# Mutating a minibinder against a bacterial CHC2-type zinc finger protein

The target was a bacterial zinc finger CHC2-type domain-containing protein.

Target sequence: MSGTLSKQHLRELRNRIEIIPLIADVLEIITKTHDGRFRFMCPQCHDFDTAVNTDTNLARCFRCERNFNPIDMVMTVKRYSFMQAVRFLEPVLHRVVAHTENKDRIHSENHRTYA

Starting binder: NLPPLTEAEREEIMRKYKPAREALNKAFGYMFKGDKAGVKAAIKEFIKKLKETNPKLGEKIKKAADEGYAAGEDIYDILDDVRFLFYDLIERER

A model of the two together, with the target as the first chain:
Amino acid sequence: MSGTLSKQHLRELRNRIEIIPLIADVLEIITKTHDGRFRFMCPQCHDFDTAVNTDTNLARCFRCERNFNPIDMVMTVKRYSFMQAVRFLEPVLHRVVAHTENKDRIHSENHRTYA
Amino acid sequence: NLPPLTEAEREEIMRKYKPAREALNKAFGYMFKGDKAGVKAAIKEFIKKLKETNPKLGEKIKKAADEGYAAGEDIYDILDDVRFLFYDLIERER
């Protein structure tokens, strides 16, 4: 693991990259909303019998019985190796971290202003 | 450093490790449901299947999992760590 990745970095990739925007916006997988439930086209079997659990940041295809974290999703969609998928997700993580830091600054200033 | 696996090489690796990969996916199925005890049991099954296929890799994965348990790490993080190590190791062996 020397020189490129730590356990903590991999955990950030898995946890901080929300799987719904990854599916819909980054990977541009075909999605639909049915009765308020997010559905995506399974990248393996193309079926829509799918769901996301935002508490665990996982997607599942019930037809294939496959589960996808953000890294799995990239590996399957792009046909990347694990390390290729990690490299793909690094700039995505960087954008998420930068956005979060900006939101925290604005939120903190707003609280002080109205207090 | 290593050239990318060919399609045929990847298919052979996927077939060779199919029992281990199925146990690993089952662990993520338990995670999807929020069942931490199921995740832990399925990691055990993954290591068992992996040792049956490749004892050296199975011992490396077991060591990594045991280190996480001893450190009190979250079971979901341990699962992801062993998955990373598994894919890294099987891609290096061929």

All structures and changes in binding described here were predicted computationally, and none was confirmed by measurement.

## Mutant 1: F32D/E73G

Binder F32, on helix 1, lay across the target's A51, V52, N53, L58, A59, R60 and F62, and its backbone hydrogen-bonded to N53. Binder E73, in a loop, formed a salt bridge with target R11. The prediction put F32D/E73G far behind the running best, then still the starting design.

No reliable bound arrangement emerged. Putting a small, charged aspartate on a largely nonpolar patch was a plausible cause, although the glycine could also have contributed.

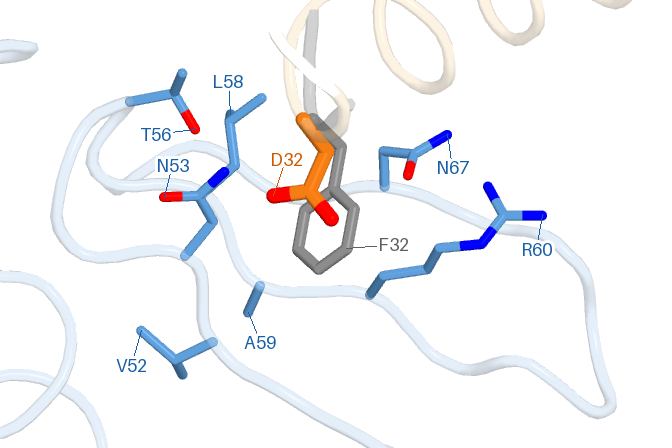
F32D laid onto the earlier design's pose near target N53, L58 and R60, with the old side chain gray, the new one orange and target residues blue. In every panel, a dashed line is a polar contact in that particular model; only those that persist from model to model count as bonds in the text.

## Mutant 2: K33F

Binder K33, next along helix 1, had no consistent contact with the target. With K33F, the binder was predicted to grip the target far better, and this became the running best.

The new ring packed against target R60 and F62, probably extending the patch covered by F32 while removing a positive charge near an arginine. Elsewhere, binder R10 settled against target R79 and Y80, and binder E11 paired with R79, while binder F28 lost touch with target N67.

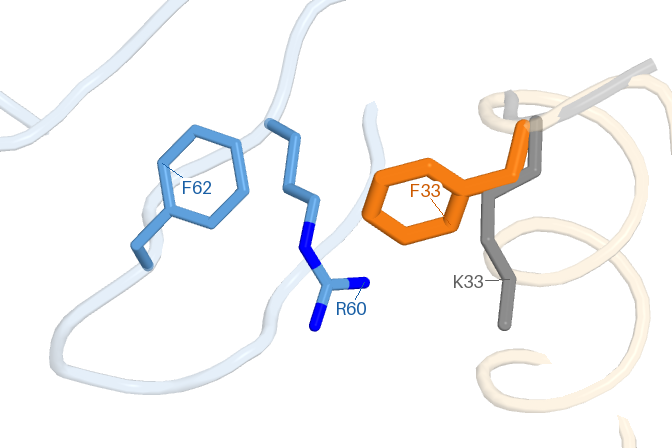
K33F beside target R60 and F62.

## Mutant 3: E91S

Binder E91, near the end of helix 4, rested on target S81 and F82 and hydrogen-bonded to the F82 backbone. E91S was a large predicted loss for binding.

Serine made no lasting contact, and binder R10 came away from target R79 and Y80. Glutamate suits the exposed backbone amides at the start of a target helix, and serine was probably too short to offer anything in its place.

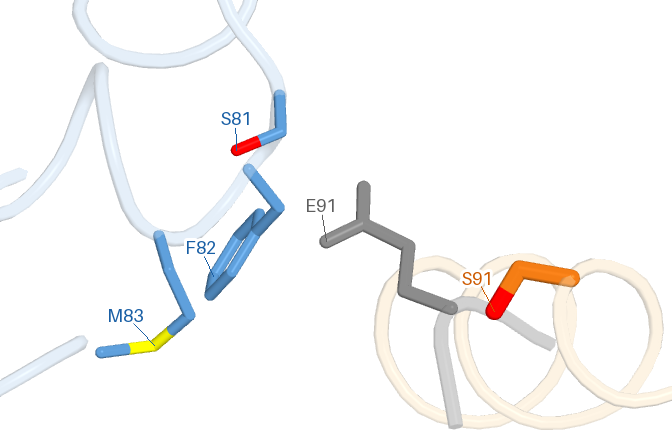
E91S near target S81, F82 and M83.

## Mutant 4: E7V/D81E

Binder E7, on helix 1, formed a salt bridge with target R79, while binder D81, on helix 4, packed and paired with target K7. In the model, the E7V/D81E variant looked like neither a better nor a worse binder than the running best.

E81 preserved the interaction with K7, but V7 only grazed R79. Binder R10 again left target R79 and Y80, and binder E91 left S81, so these peripheral contacts seemed dispensable.

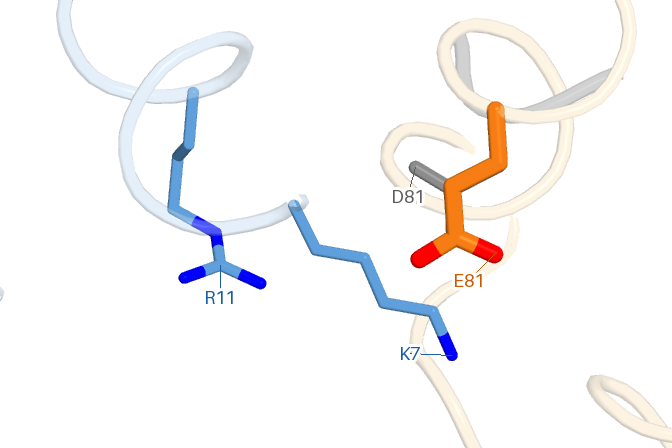
D81E beside target K7 and R11.

## Mutant 5: F84Y/Y87L

Both residues sat on binder helix 4, F84 against target L5, L10 and F82, and Y87 against target M75 and F82. If tested, F84Y/Y87L was expected to come out behind the running best.

Y84 kept L10 and F82 but lost L5, and L87 had no stable partner. Binder R10 and E11 also disengaged, despite new contacts from binder Y76 and D77 to target T56 and N15, respectively. Leucine probably could not span the surface the ring had covered, though the pair left each mutation's share uncertain.

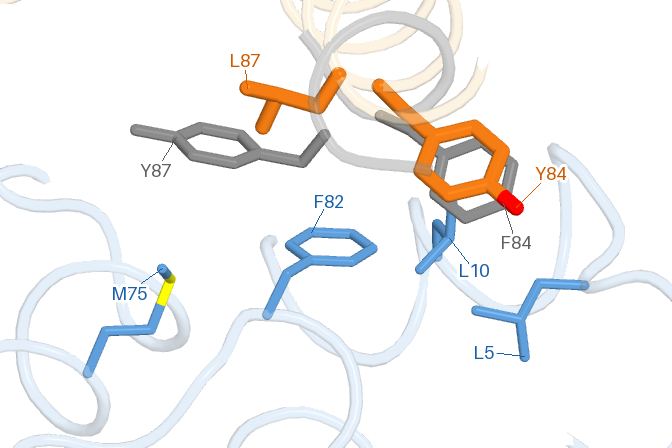
F84Y and Y87L among target L5, L10, M75 and F82.

## Mutant 6: F32E/Y87D

Binder F32 covered the target's strand surface around L58, and binder Y87 covered target M75 and F82. With F32E/Y87D, the computed grip on the target was far worse.

The complex could not be modelled with confidence. Each mutation replaced a packed ring with a carboxylate, which is costly to strip of water, so either or both could have been responsible.

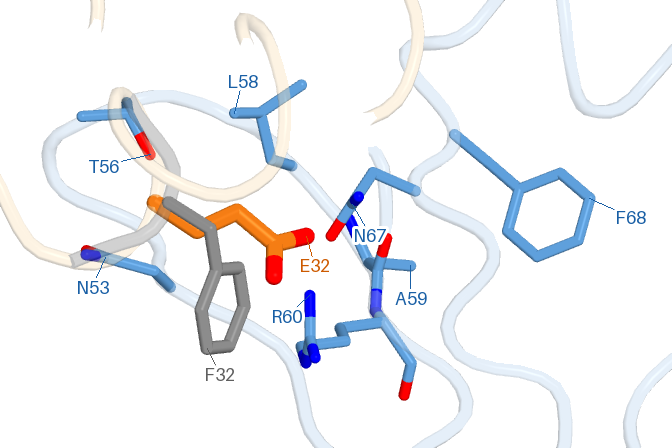
F32E laid onto the earlier design's pose near target N53, L58, R60 and N67.

## Mutant 7: K63A

Binder K63, on helix 3, had no regular partner on the target. K63A was predicted to be binding-neutral.

Alanine made no contact either, as expected of a helix-friendly residue placed away from the interface.

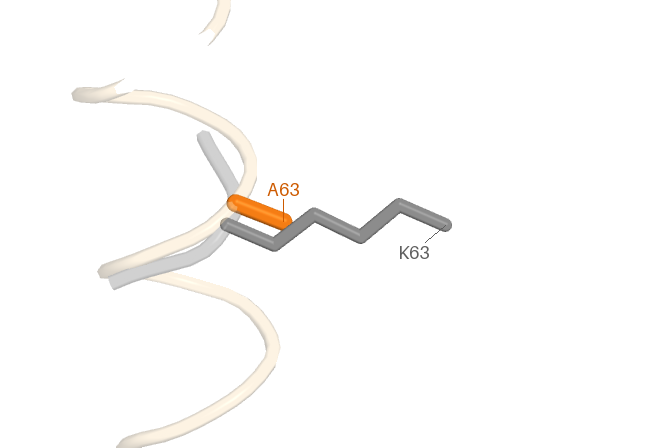
K63A, with no target residue close enough to draw.

## Mutant 8: I75V

Binder I75 belonged to helix 4 but did not engage the target. The modelled I75V variant looked about as good a binder as the running best.

Valine also stayed clear, and the loss of a methyl group seemed tolerated. Neighboring binder Y76 picked up target T56 without evident benefit.

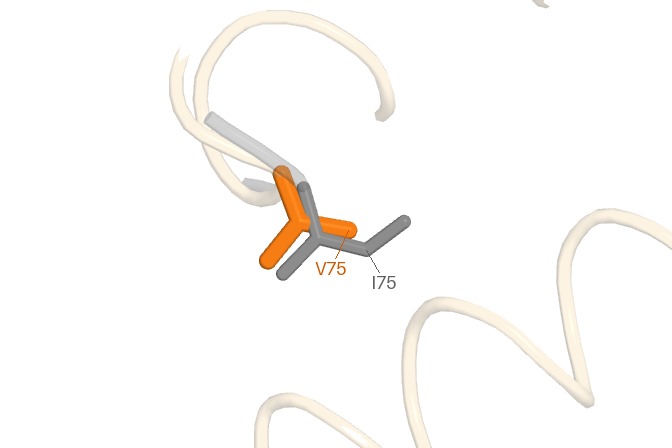
I75V, with no target residue near enough to show.

## Mutant 9: D77S/E91D

Binder D77, on helix 4, only brushed target R11 and R14, whereas binder E91 held S81 and F82. The calculation placed D77S/E91D behind the running best.

S77 remained marginal. D91 lost the backbone hydrogen bond and merely grazed target M83, and binder R83 slipped off target F82. The contacts suggested that aspartate had the charge but lacked the reach, although removing the acid at 77 may also have mattered.

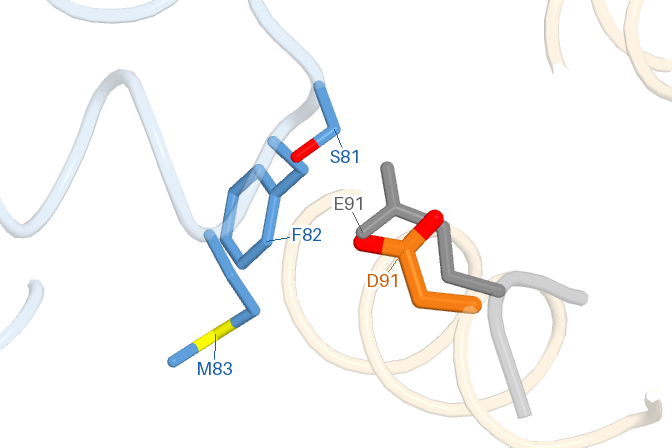
E91D near target S81, F82 and M83.

## Mutant 10: P4Y/F32M

Binder P4, in the N-terminal loop, lightly touched target Q84, and binder F32 occupied its broad patch on the target's strands. With P4Y/F32M, the binder was predicted to hold the target far less well.

Y4 packed on Q84. M32 kept much of the old footprint, including the backbone bond to N53, but lost target A59 and F62. A flexible nonpolar chain was apparently a poor substitute for a flat ring, though replacing the proline could have carried its own cost.

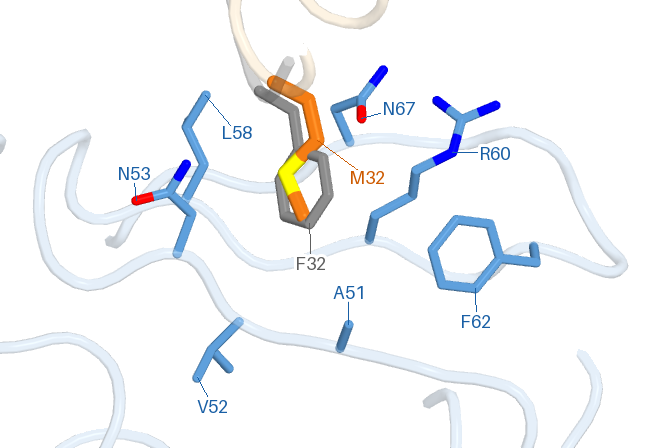
F32M among target A51, V52, N53, L58, R60 and F62.

## Mutant 11: D77E/E91L

Binder D77 sat just within reach of target R11 and R14, and binder E91 was bonded to the backbone of target F82. D77E/E91L was computed to be neutral for binding.

The longer E77 formed salt bridges with both arginines and hydrogen-bonded to target N15, while L91 made no sustained contact. Binder F28 and Y76 gained contacts, and binder E7 and R10 lost theirs. A gain at 77 may have offset a loss at 91, or leucine may simply have been better tolerated than the short polar residues.

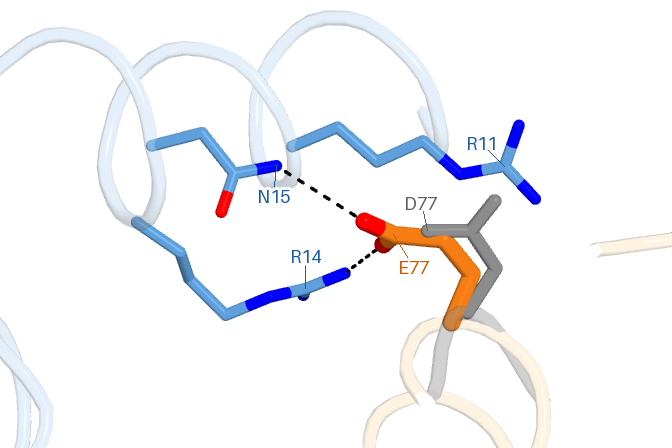
D77E beside target R11, R14 and N15.

## Mutant 12: E7D/Y87V

Binder E7 paired with target R79, and binder Y87 lay on target M75 and F82. The E7D/Y87V variant looked, in the prediction, like a much worse binder than the running best.

D7 lost the salt bridge, and V87 scarcely reached F82. Binder R10 and E11 let go too, while F28 and Y76 gained contacts. Since the E7 bridge had been lost before without a net penalty, the likelier cause was valine, which is small and poorly suited to a helix.

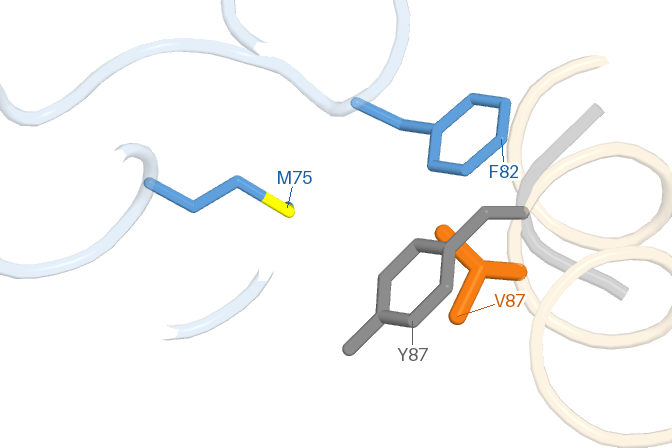
Y87V near target M75 and F82.

## Mutant 13: D80N/R83Y

On binder helix 4, D80 formed a salt bridge with target R14, while R83 paired with target D72 and leaned on F82. If tested, D80N/R83Y was expected to come out ahead, and it became the running best, with K33F retained.

N80 still packed on R14, now with a hydrogen bond. Y83 hydrogen-bonded to target N69 and D72 and packed against both, as well as F82. Binder F84 exchanged target L5 for R14 and I71. Closer packing with the polar partners still satisfied probably outweighed the lost salt bridges, but neither mutation was tried alone.

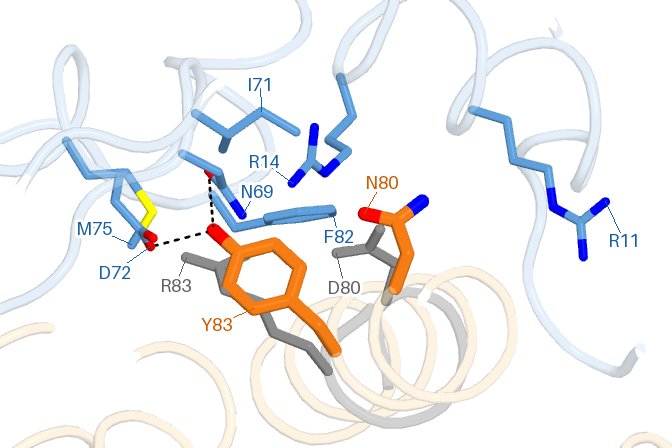
D80N and R83Y among target R14, N69, I71, D72 and F82.

## Mutant 14: E67Q/R92K

Binder E67, on helix 3, lay away from the target, and binder R92, at the end of helix 4, grazed target T4. With E67Q/R92K, the modelled grip was about the same.

Neither new side chain engaged the target, which suggested that the touch on T4 had contributed little.

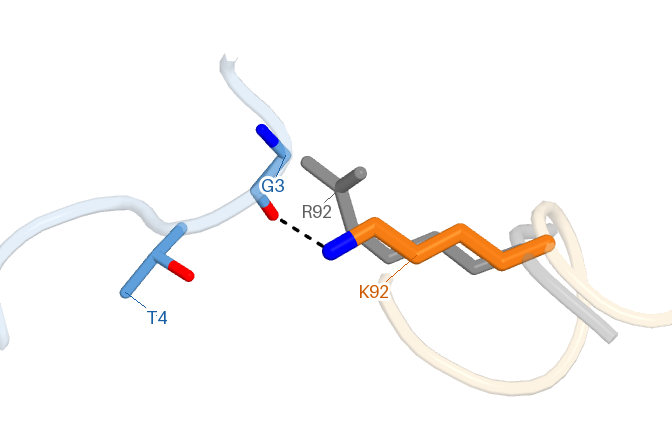
R92K near target G3 and T4.

## Mutant 15: F84Y/R92S

Binder F84 now nestled among target L10, R14, I71 and F82, while binder R92 still skimmed T4. F84Y/R92S was neither a gain nor a loss for predicted binding.

Y84 gave up R14, kept the nonpolar partners and hydrogen-bonded to the backbone of L10. S92 stayed off the target. The site evidently accepted either ring, which pointed to Y87L as the liability in mutant 5, albeit on a different background.

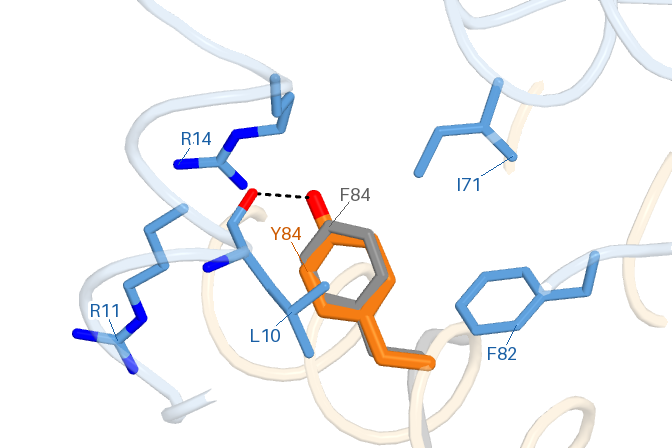
F84Y among target L10, R14, I71 and F82.

## Mutant 16: D81W

Binder D81 packed on target K7 and formed salt bridges with K7 and R11. The D81W variant looked neither stronger nor weaker than the running best in computed binding.

Tryptophan packed on target K7 and L10, and the added nonpolar contact may have made up for the missing charge pairs.

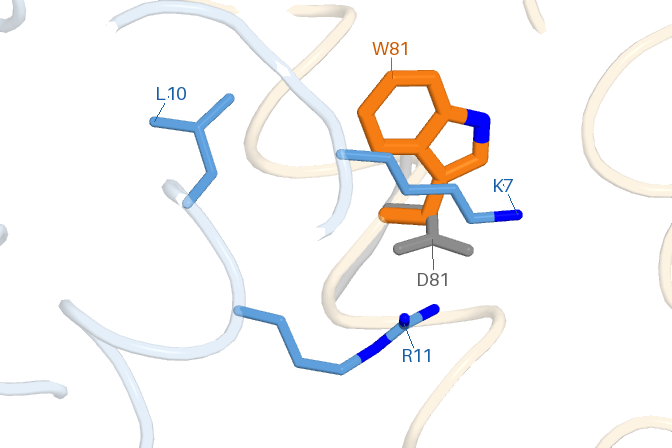
D81W beside target K7, L10 and R11.

## Mutant 17: E73L

From its loop, binder E73 also paired with target K7 and R11. E73L was expected to come out level with the running best.

Leucine only brushed R11, so these salt bridges, probably well exposed to water, seemed worth little. That made F32D the stronger suspect in mutant 1.

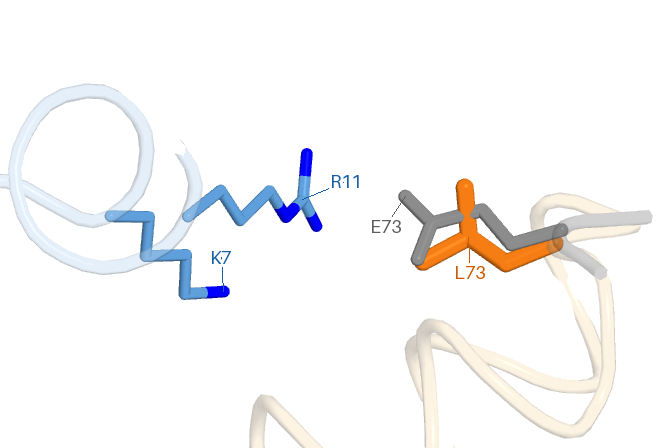
E73L near target K7 and R11.

## Mutant 18: D81F

Binder D81 still held its salt bridges to target K7 and R11. With D81F, the binder was predicted to grip about as well as before.

Phenylalanine packed only on K7. Since it managed without tryptophan's contact to L10, the simpler reading was that position 81 was permissive.

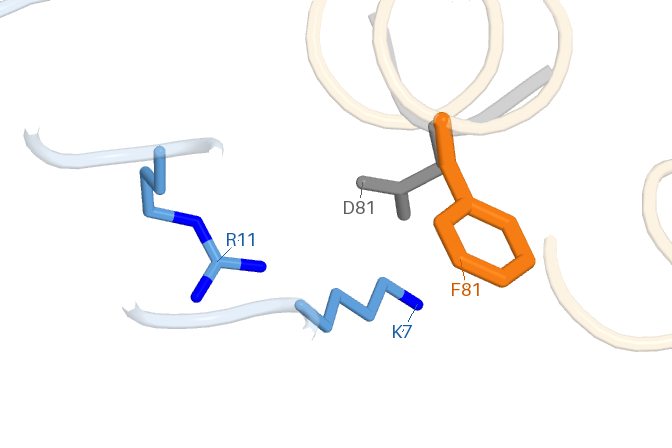
D81F beside target K7 and R11.

## Mutant 19: E12A/K18P

Binder E12 and K18, both on helix 1, had no persistent target contacts. E12A/K18P was binding-neutral in the prediction.

Neither replacement engaged the target. Proline usually disturbs a helix, and the contacts did not explain why it was tolerated here.

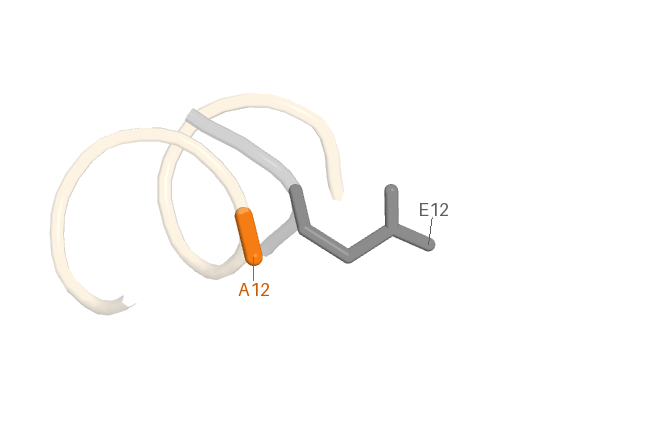
E12A, with no target residue close enough to draw.

## What this target wanted from a binder

The best design overall carried K33F/D80N/R83Y and was predicted to bind far better than the start.

Final binder: NLPPLTEAEREEIMRKYKPAREALNKAFGYMFFGDKAGVKAAIKEFIKKLKETNPKLGEKIKKAADEGYAAGEDIYDILNDVYFLFYDLIERER

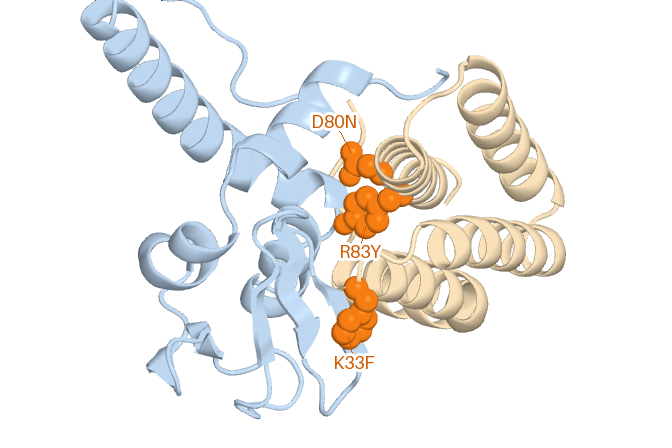
The final complex, with the target pale blue, the binder pale orange and the side chains that differ from the start as orange spheres.

The predictions favored aromatic packing on two target surfaces. On the strands around L58, R60 and F62, they favored phenylalanine at binder positions 32 and 33. Binder F28 and M31 packed alongside, and N25 hydrogen-bonded to target E65 and N67, though these were never varied.

Around target I71, M75 and F82, the predictions favored tyrosine at binder 87, either phenylalanine or tyrosine at 84, and the pairing of N80 with Y83, which kept hydrogen bonds to target R14, N69 and D72. At binder 91, they favored a glutamate long enough to reach the backbone of target F82 and M83.

Individual acids facing the target's K7, R11 and R79 appeared replaceable, and mutations away from the interface changed little. The changes to avoid, judging by the predictions and allowing that most came in pairs, were acids or methionine at binder 32, smaller non-aromatic residues at 87, and short polar side chains at 91.